Researcher: The target is MacA, a macrolide-specific efflux protein from Salmonella enterica I, possibly just one domain of it. The site is mostly strands and neighbouring loops, and the binder is a nanobody.

Target sequence: MLIIPLAALGEPVGGNRYKVALLRNGEKREREVVIGERNDTDVEVVKGLEAGDEVIIGESRPGATP

Starting nanobody: DVQLVESGGGLVHPGGSLRLSCAASGRTSSLYAVGWFRQAPGKDREFVAAINLVSGIRYYADSVQGRFTISRDNDKNSVYLQMNSLKPEDTAVYYCAASRSPDAVYEPEAYDYWGRGTQVTVSS

This is the structural model for those sequences.
């Protein structure tokens, strides 16, 4: 079960889907994740991330939506 | 208890590289995360990078992504921060921190143990 900070979630896509900024071979890329349970600081990721992934927090997108 | 000792700081010209080490000792099997934070004079402590020791997921602040890489020793006694393409704005005291909880790894308040810090100065 993978848990990441809420701050790592980017734009909502709809439903329980969000964009997350990742690094692949040193290059920033966006990937769609499906989230599950959450609390005030962290959220479960059901699909879209794997152990060992590199996640960017505080991506350059302005904080347009909570 | 857990003790953290940072090393590898120093003075470097812009564009240079440094590798910071964080050596952990004591009851390290209880740790879930190790993170690096930095504090420049007159500023609040800022998140730099972290690694979740259980999932292996690594986290980077946007300001350092692509330039800094966090890694760990397979024995989990040490965590490293490779800093490339250093800029004057990277000048700060860098702190290693460790947490017994998987919560909010980008927040200083999530960390239970702190090193004394190591100075990194990037200057022409």
């Amino acid at each position: 079960m993978l848990i990441i900070p809420l701050a790592a979630l980017g734009e909502p896509v709809g439903g329980n889907r969000y964009k997350v900024a990742l690094l692949r071979n040193g290059e920033k890329r966006e990937r769609e994740v499906v989230i599950g349970e959450r609390n005030d600081t962290d959220v479960e990721v059901v699909k879209g991330l794997e152990a060992g992934d590199e996640v960017i927090i505080g991506e350059s997108r302005p904080g347009a939506t909570p | 208890d857990v003790q953290l000792v940072e090393s590898g700081g120093g003075l470097v010209h812009p564009g240079g590289s440094l590798r910071l080490s964080c050596a952990a000792s004591g009851r390290t099997s209880s740790l879930y995360a190790v993170g690096w934070f930095r504090q420049a004079p007159g500023k609040d402590r800022e998140f730099v990078a972290a690694i979740n020791l259980v999932s292996g997921i690594r986290y980077y602040a946007d300001s350092v992504q692509g330039r800094f890489t966090i890694s760990r020793d397979n024995d989990k006694n040490s965590v490293y921060l490779q800093m490339n393409s250093l800029k004057p704005e990277d000048t700060a005291v860098y702190y290693c921190a460790a947490s017994r909880s998987p919560d909010a790894v980008y927040e200083p308040e999530a960390y239970d143990y702190w090193g004394r810090g190591t100075q990194v100065t990037v200057s022409s």

How do they meet?

Modeller: All structures and binding effects here are computed predictions, not measurements. Numbering is sequential along each chain, not by an antibody scheme, and residues are the binder's unless marked as the target's. CDR2 and the adjoining framework pair backbones with the target's G52 to I57 stretch, while CDR3 lies by target P5, A7, T41 and D42.

Researcher: Taking the start as the incumbent, what does S55T+R58T+D103L+Y106D do?

Modeller: It ranks far worse, with no reliable pose. It gives up R58's salt bridge to target E54 and puts a charge where Y106 rests on target P5, A7 and I57. Either could be costly.

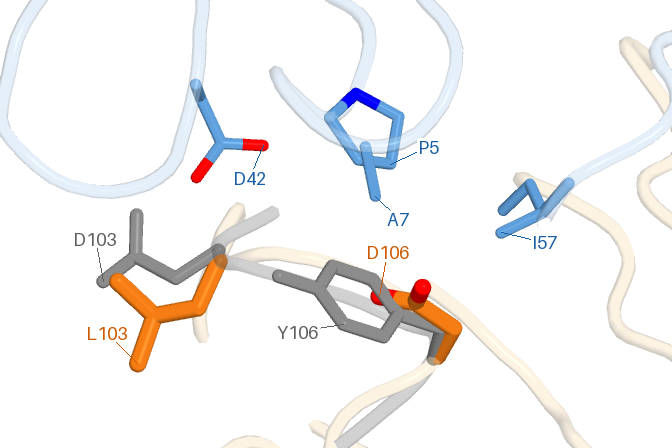
Y106D and D103L, laid onto the earlier pose near target P5, A7, D42 and I57, with old side chains gray, new ones orange and target residues blue. Dashes in these pictures mark polar contacts in a single prediction; the description keeps to bonds found in a majority of the models.

Researcher: And G56I+R58K+A104V?

Modeller: Predicted binding is reduced, and the placement is uncertain. Lysine keeps the charge but may not reproduce arginine's fit against target E54. The added bulk at 56, beside target G52, and 104, beside target T41, is also suspect.

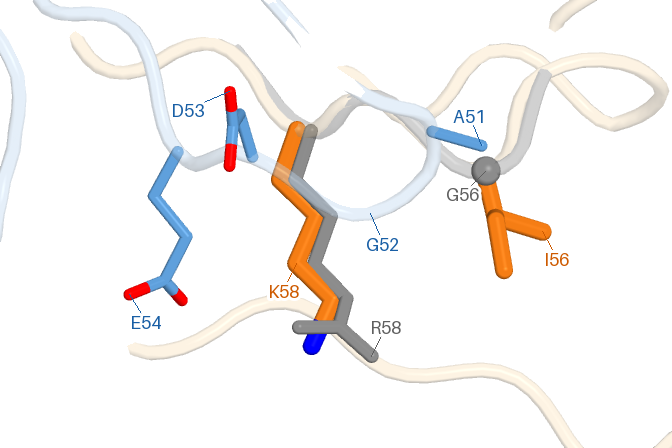
R58K and G56I near target G52, D53 and E54.

Researcher: What about I57N+R58S+Y59F?

Modeller: It underperforms badly in silico, without a dependable pose. The substitutions remove I57's nonpolar contact with target L2, R58's charge, and the Y59 hydroxyl that can bond to the backbone of target I3. Their effects cannot be separated.

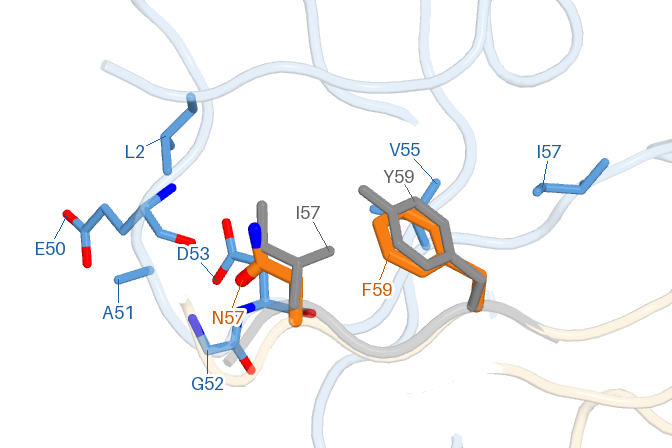
Y59F and I57N, laid onto the earlier pose near target L2, V55 and I57.

Researcher: How does S55G+Y106M fare?

Modeller: It ranks worse, and its pose is unresolved. S55 hydrogen-bonds to target G52 through its backbone, which glycine could loosen. Flexible methionine may also cover target P5, A7 and I57 less well than tyrosine.

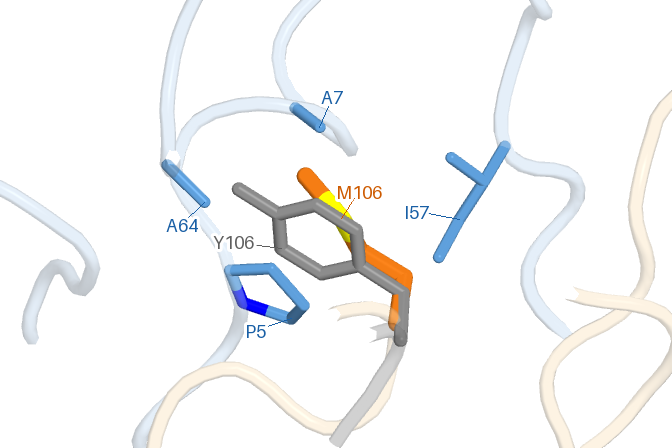
Y106M near target P5, A7 and I57.

Researcher: And D103G+Y106I?

Modeller: Predicted binding is improved, making this the incumbent. Glycine removes a negative charge beside target D42, probably easing repulsion. Isoleucine keeps nonpolar contact with target A7 and I57, though not P5 in this model. Either substitution could supply the gain.

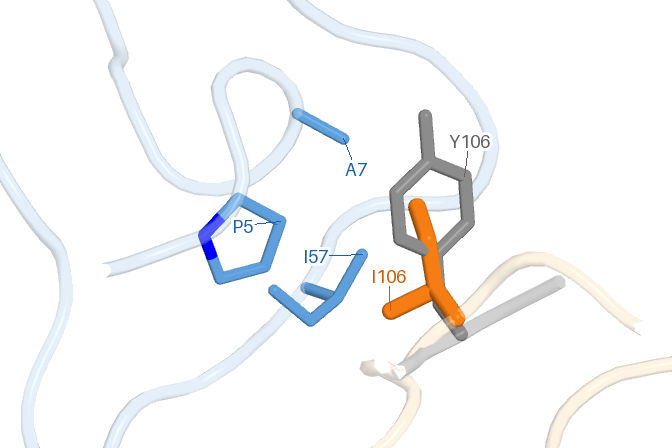
Y106I near target P5, A7 and I57.

Researcher: What comes of S55R+R58Q+V105P+I106L?

Modeller: This step ranks far worse and yields no trustworthy pose. Glutamine cannot form a salt bridge with target E54, and proline may reshape CDR3 where V105 meets target P5.

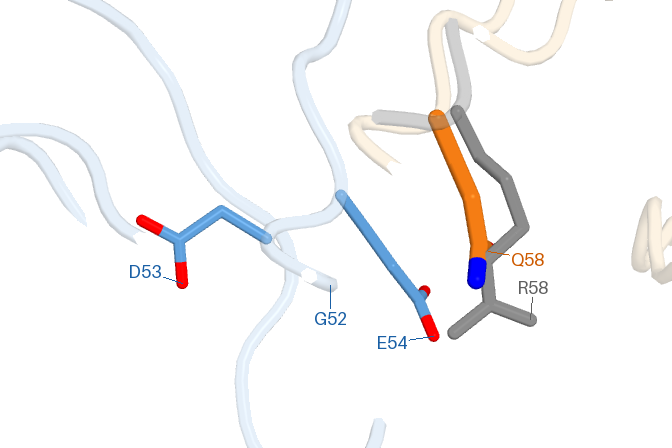
R58Q near target G52, D53 and E54.

Researcher: And S55I+G56F+I57G?

Modeller: Predicted binding is sharply reduced, with the docking left uncertain. Bulk arrives beside target G52 and D53, while the side chain resting on target L2 disappears. That may disturb CDR2's backbone pairing even with R58 present.

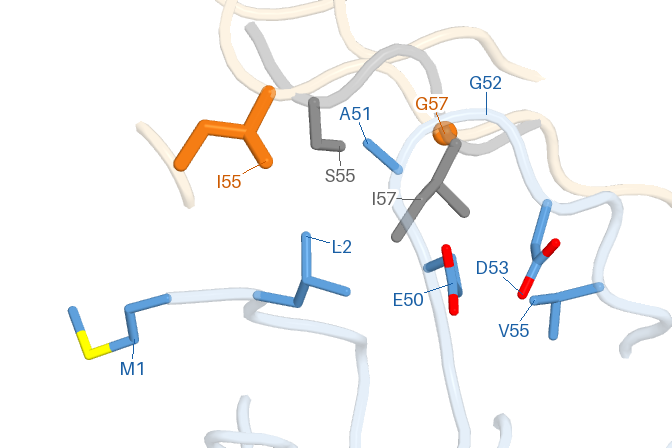
S55I and I57G, laid onto the earlier pose near target L2, G52 and D53.

Researcher: How about S101D+P102L+E107R+Y111Q in CDR3?

Modeller: It outperforms the incumbent in silico and replaces it. None of the old residues has a stable target contact. Now R107 lies against target T41, L102 grazes target I3, and Q111 stays clear. Swapping an acid for a base may suit the area around target D42. Yet D101 adds a like charge there and A104 loses its hydrogen bond to that target residue, so the contacts explain this only partly.

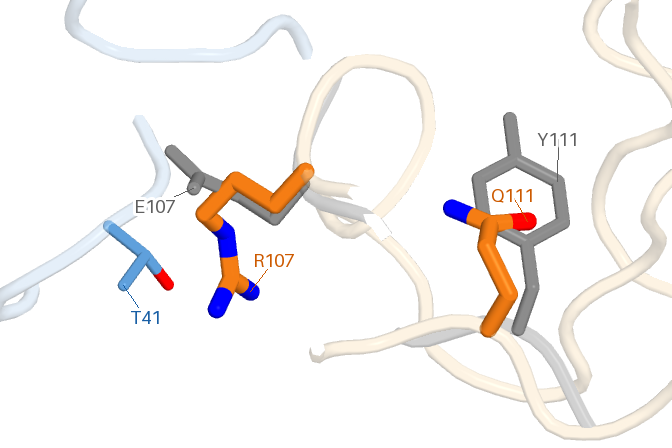
E107R and Y111Q, with target T41.

Researcher: What does G103D+R107E do?

Modeller: It ranks far worse, with no settled pose. These reversions remove the arginine lying on target T41 and restore acids near target D42, with D101 now present too. Accumulated negative charge is a plausible cause.

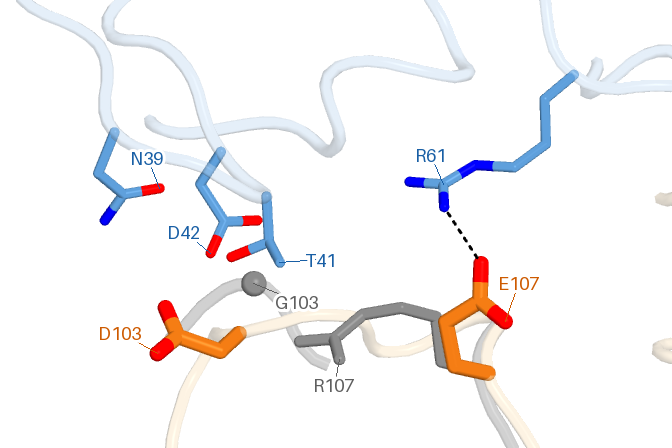
G103D and R107E near target T41 and D42.

Researcher: And S55L+R58N+R107H?

Modeller: It underperforms by a wide margin in silico and cannot be placed reliably. Shorter, largely neutral side chains replace the arginines at target E54 and T41, which may cost both contacts.

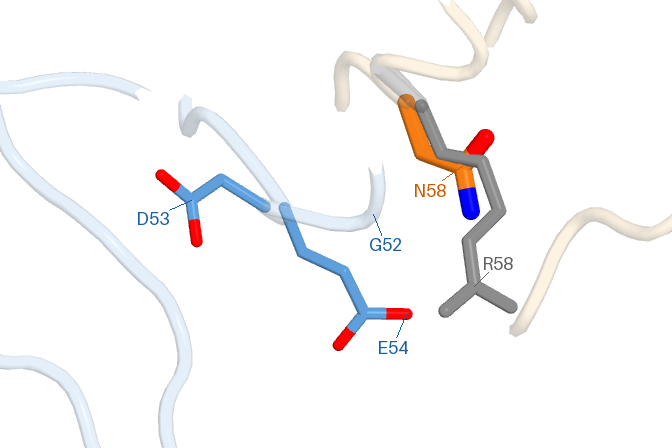
R58N near target G52, D53 and E54.

Researcher: What about S30G+V54I+S99G?

Modeller: It ranks better and becomes the incumbent. These positions, spread across the CDRs, make no lasting target contact before or after, so contacts do not explain the gain. An effect on loop shape is possible.

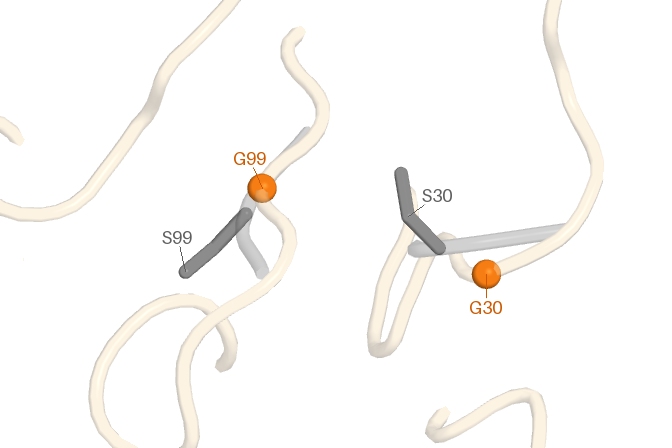
S30G and S99G, with no target residue close enough to draw.

Researcher: And G56S+A110G?

Modeller: Predicted binding is essentially unchanged, so the incumbent stays. Serine brushes target G52 and D53 just as glycine does, and 110 stays off the interface. A small side chain seems tolerable at 56.

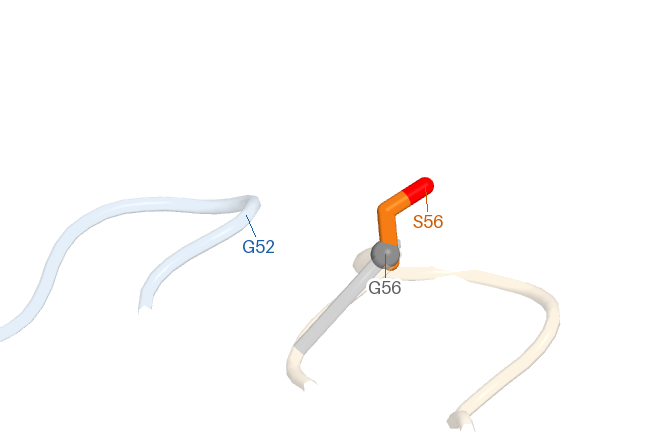
G56S near target G52.

Researcher: How does Y59W+I106F+R107Q do?

Modeller: It ranks far worse, lacking a credible pose. In the incumbent, Y59 sits on target I4, P5, V55 and I57, and I106 shares target P5 and I57. Enlarging both may crowd that patch, while the arginine at target T41 is also gone.

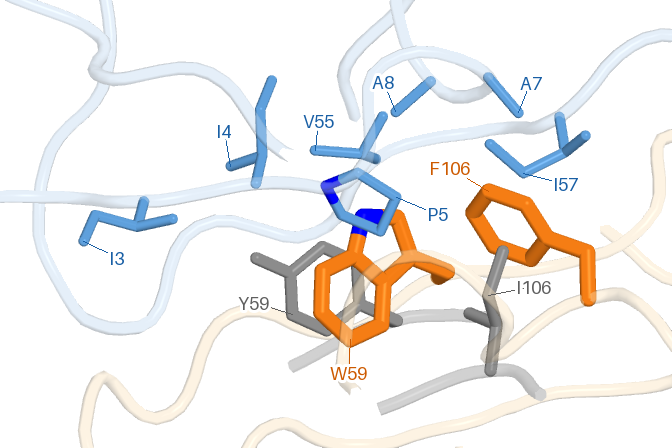
Y59W and I106F near target I4, P5, V55 and I57.

Researcher: And Y32L+G56N+R58Y+Y59N?

Modeller: Predicted binding is greatly reduced, and no pose is dependable. Y32 only skims target I3, so likelier causes are the lost charge opposite target E54 and a small polar residue replacing Y59 on a hydrophobic surface.

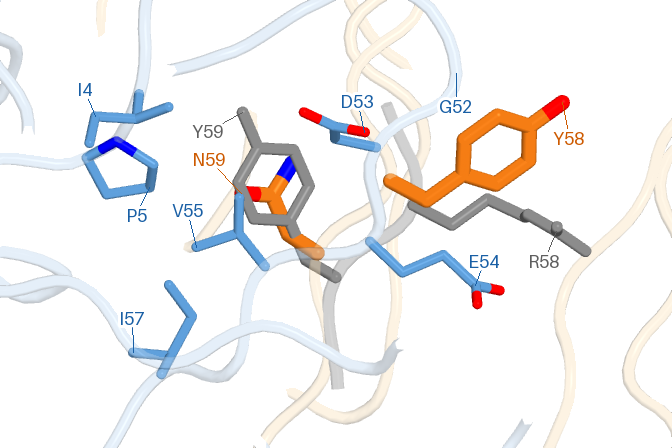
R58Y and Y59N near target P5, E54, V55 and I57.

Researcher: What about Y59R+L102D?

Modeller: It underperforms heavily in silico, with its placement in doubt. Arginine brings charge to Y59's nonpolar patch, and aspartate adds an acid where L102 grazes target D42. Both look mismatched.

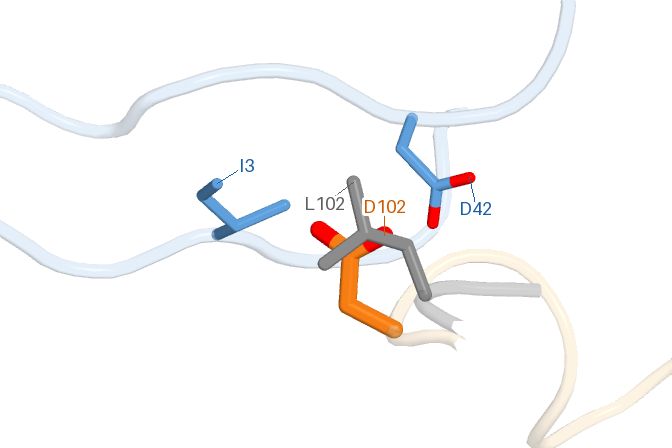
L102D, laid onto the earlier pose near target I3 and D42.

Researcher: And N52E+R58Q+Y59K+R107Q?

Modeller: This ranks far worse and gives no firm pose. The arginines at target E54 and T41 go, lysine replaces the ring on the hydrophobic patch, and an acid appears near target I3. No single cause stands out.

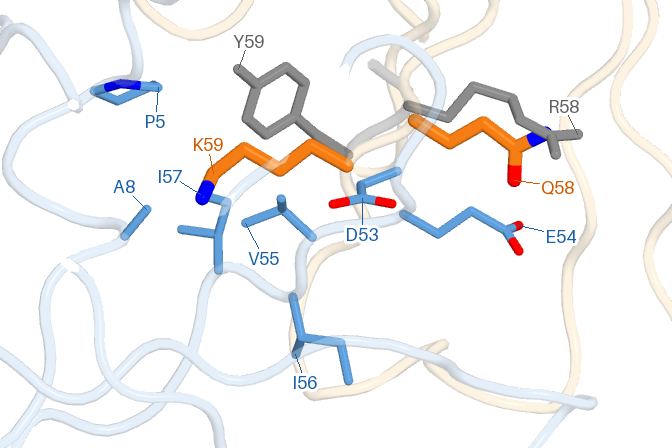
Y59K and R58Q, laid onto the earlier pose near target P5, E54, V55 and I57.

Researcher: What does G103Q+I106D do?

Modeller: Predicted binding is reduced. Q103 skims target D42 much as glycine does. D106 keeps contact with target I57 but loses target P5, and a charge on that nonpolar surface is the likelier problem. A104 gains contact with target T41, without making up the difference.

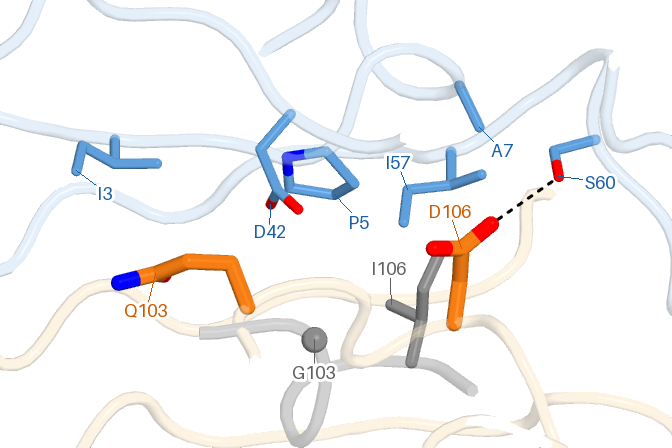
I106D and G103Q near target P5, D42 and I57.

Researcher: And S55T+R58A?

Modeller: It ranks far worse. A58 keeps the backbone bonds to target D53 and V55 but loses the packing and salt bridge with target E54. T55 keeps its bond to target G52 and adds contact with target L2, while binder I57 trades target V55 for target E50 and A51. With the pairing intact, the missing arginine side chain is the leading explanation, though it is not isolated.

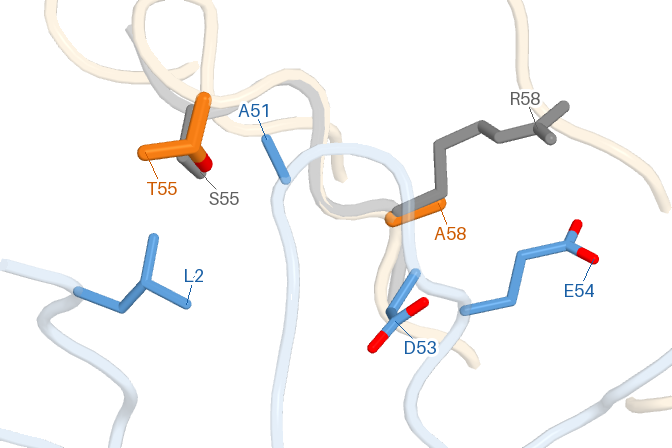
R58A and S55T near target L2, D53 and E54.

Researcher: How about Y32S+Y59L?

Modeller: It underperforms in silico. L59 still meets target P5, V55 and I57 but no longer reaches target I4, and S32 drops the light touch on target I3. Binder I57 also loses target V55, and V105 loses target P5. Leucine appears to fill this patch less well than tyrosine.

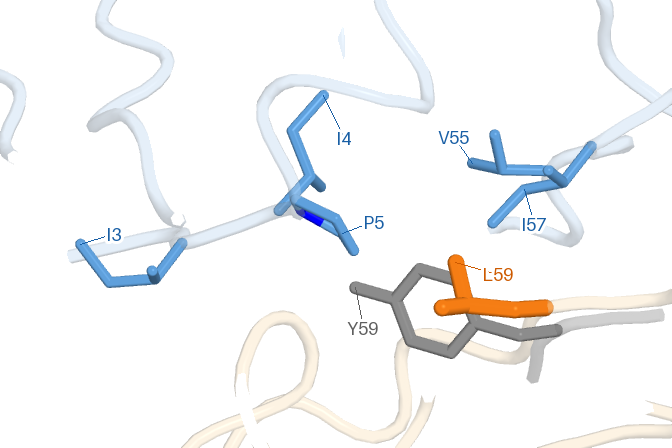
Y59L near target I4, P5, V55 and I57.

Researcher: Which design is best overall?

Modeller: The incumbent carrying D103G+Y106I, S101D+P102L+E107R+Y111Q and S30G+V54I+S99G. It ranks far better than the start, and its predicted interface is confident.

Final nanobody: DVQLVESGGGLVHPGGSLRLSCAASGRTSGLYAVGWFRQAPGKDREFVAAINLISGIRYYADSVQGRFTISRDNDKNSVYLQMNSLKPEDTAVYYCAAGRDLGAVIRPEAQDYWGRGTQVTVSS

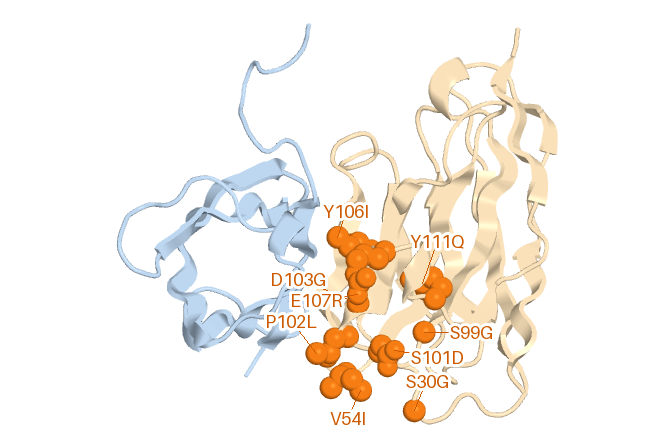
The final complex, with the target pale blue, the binder pale orange and side chains that differ from the start as orange spheres.

Researcher: What does this target want from a binder?

Modeller: The predictions favor keeping the backbone pairing through S55, R58, Y60 and D62, with arginine at 58 opposite target E54, tyrosine at 59 on target I4, P5, V55 and I57, and isoleucine at 57 on target L2 and V55. Every variant altering 55, 57, 58 or 59 ranks worse, though always with other substitutions present.

The framework contributes too, although it is never varied: F47 meets target I57, Y60 meets target L23 and E54, Q65 meets target I56, and D62 forms a salt bridge with target K28.

In CDR3, the predictions favor glycine at 103, branched nonpolar V105 and I106 over the target's P5 and I57 patch, and arginine at 107 against target T41. They argue against bulk at 55 and 56, charge at 59 or 106, and piling up acids near target D42.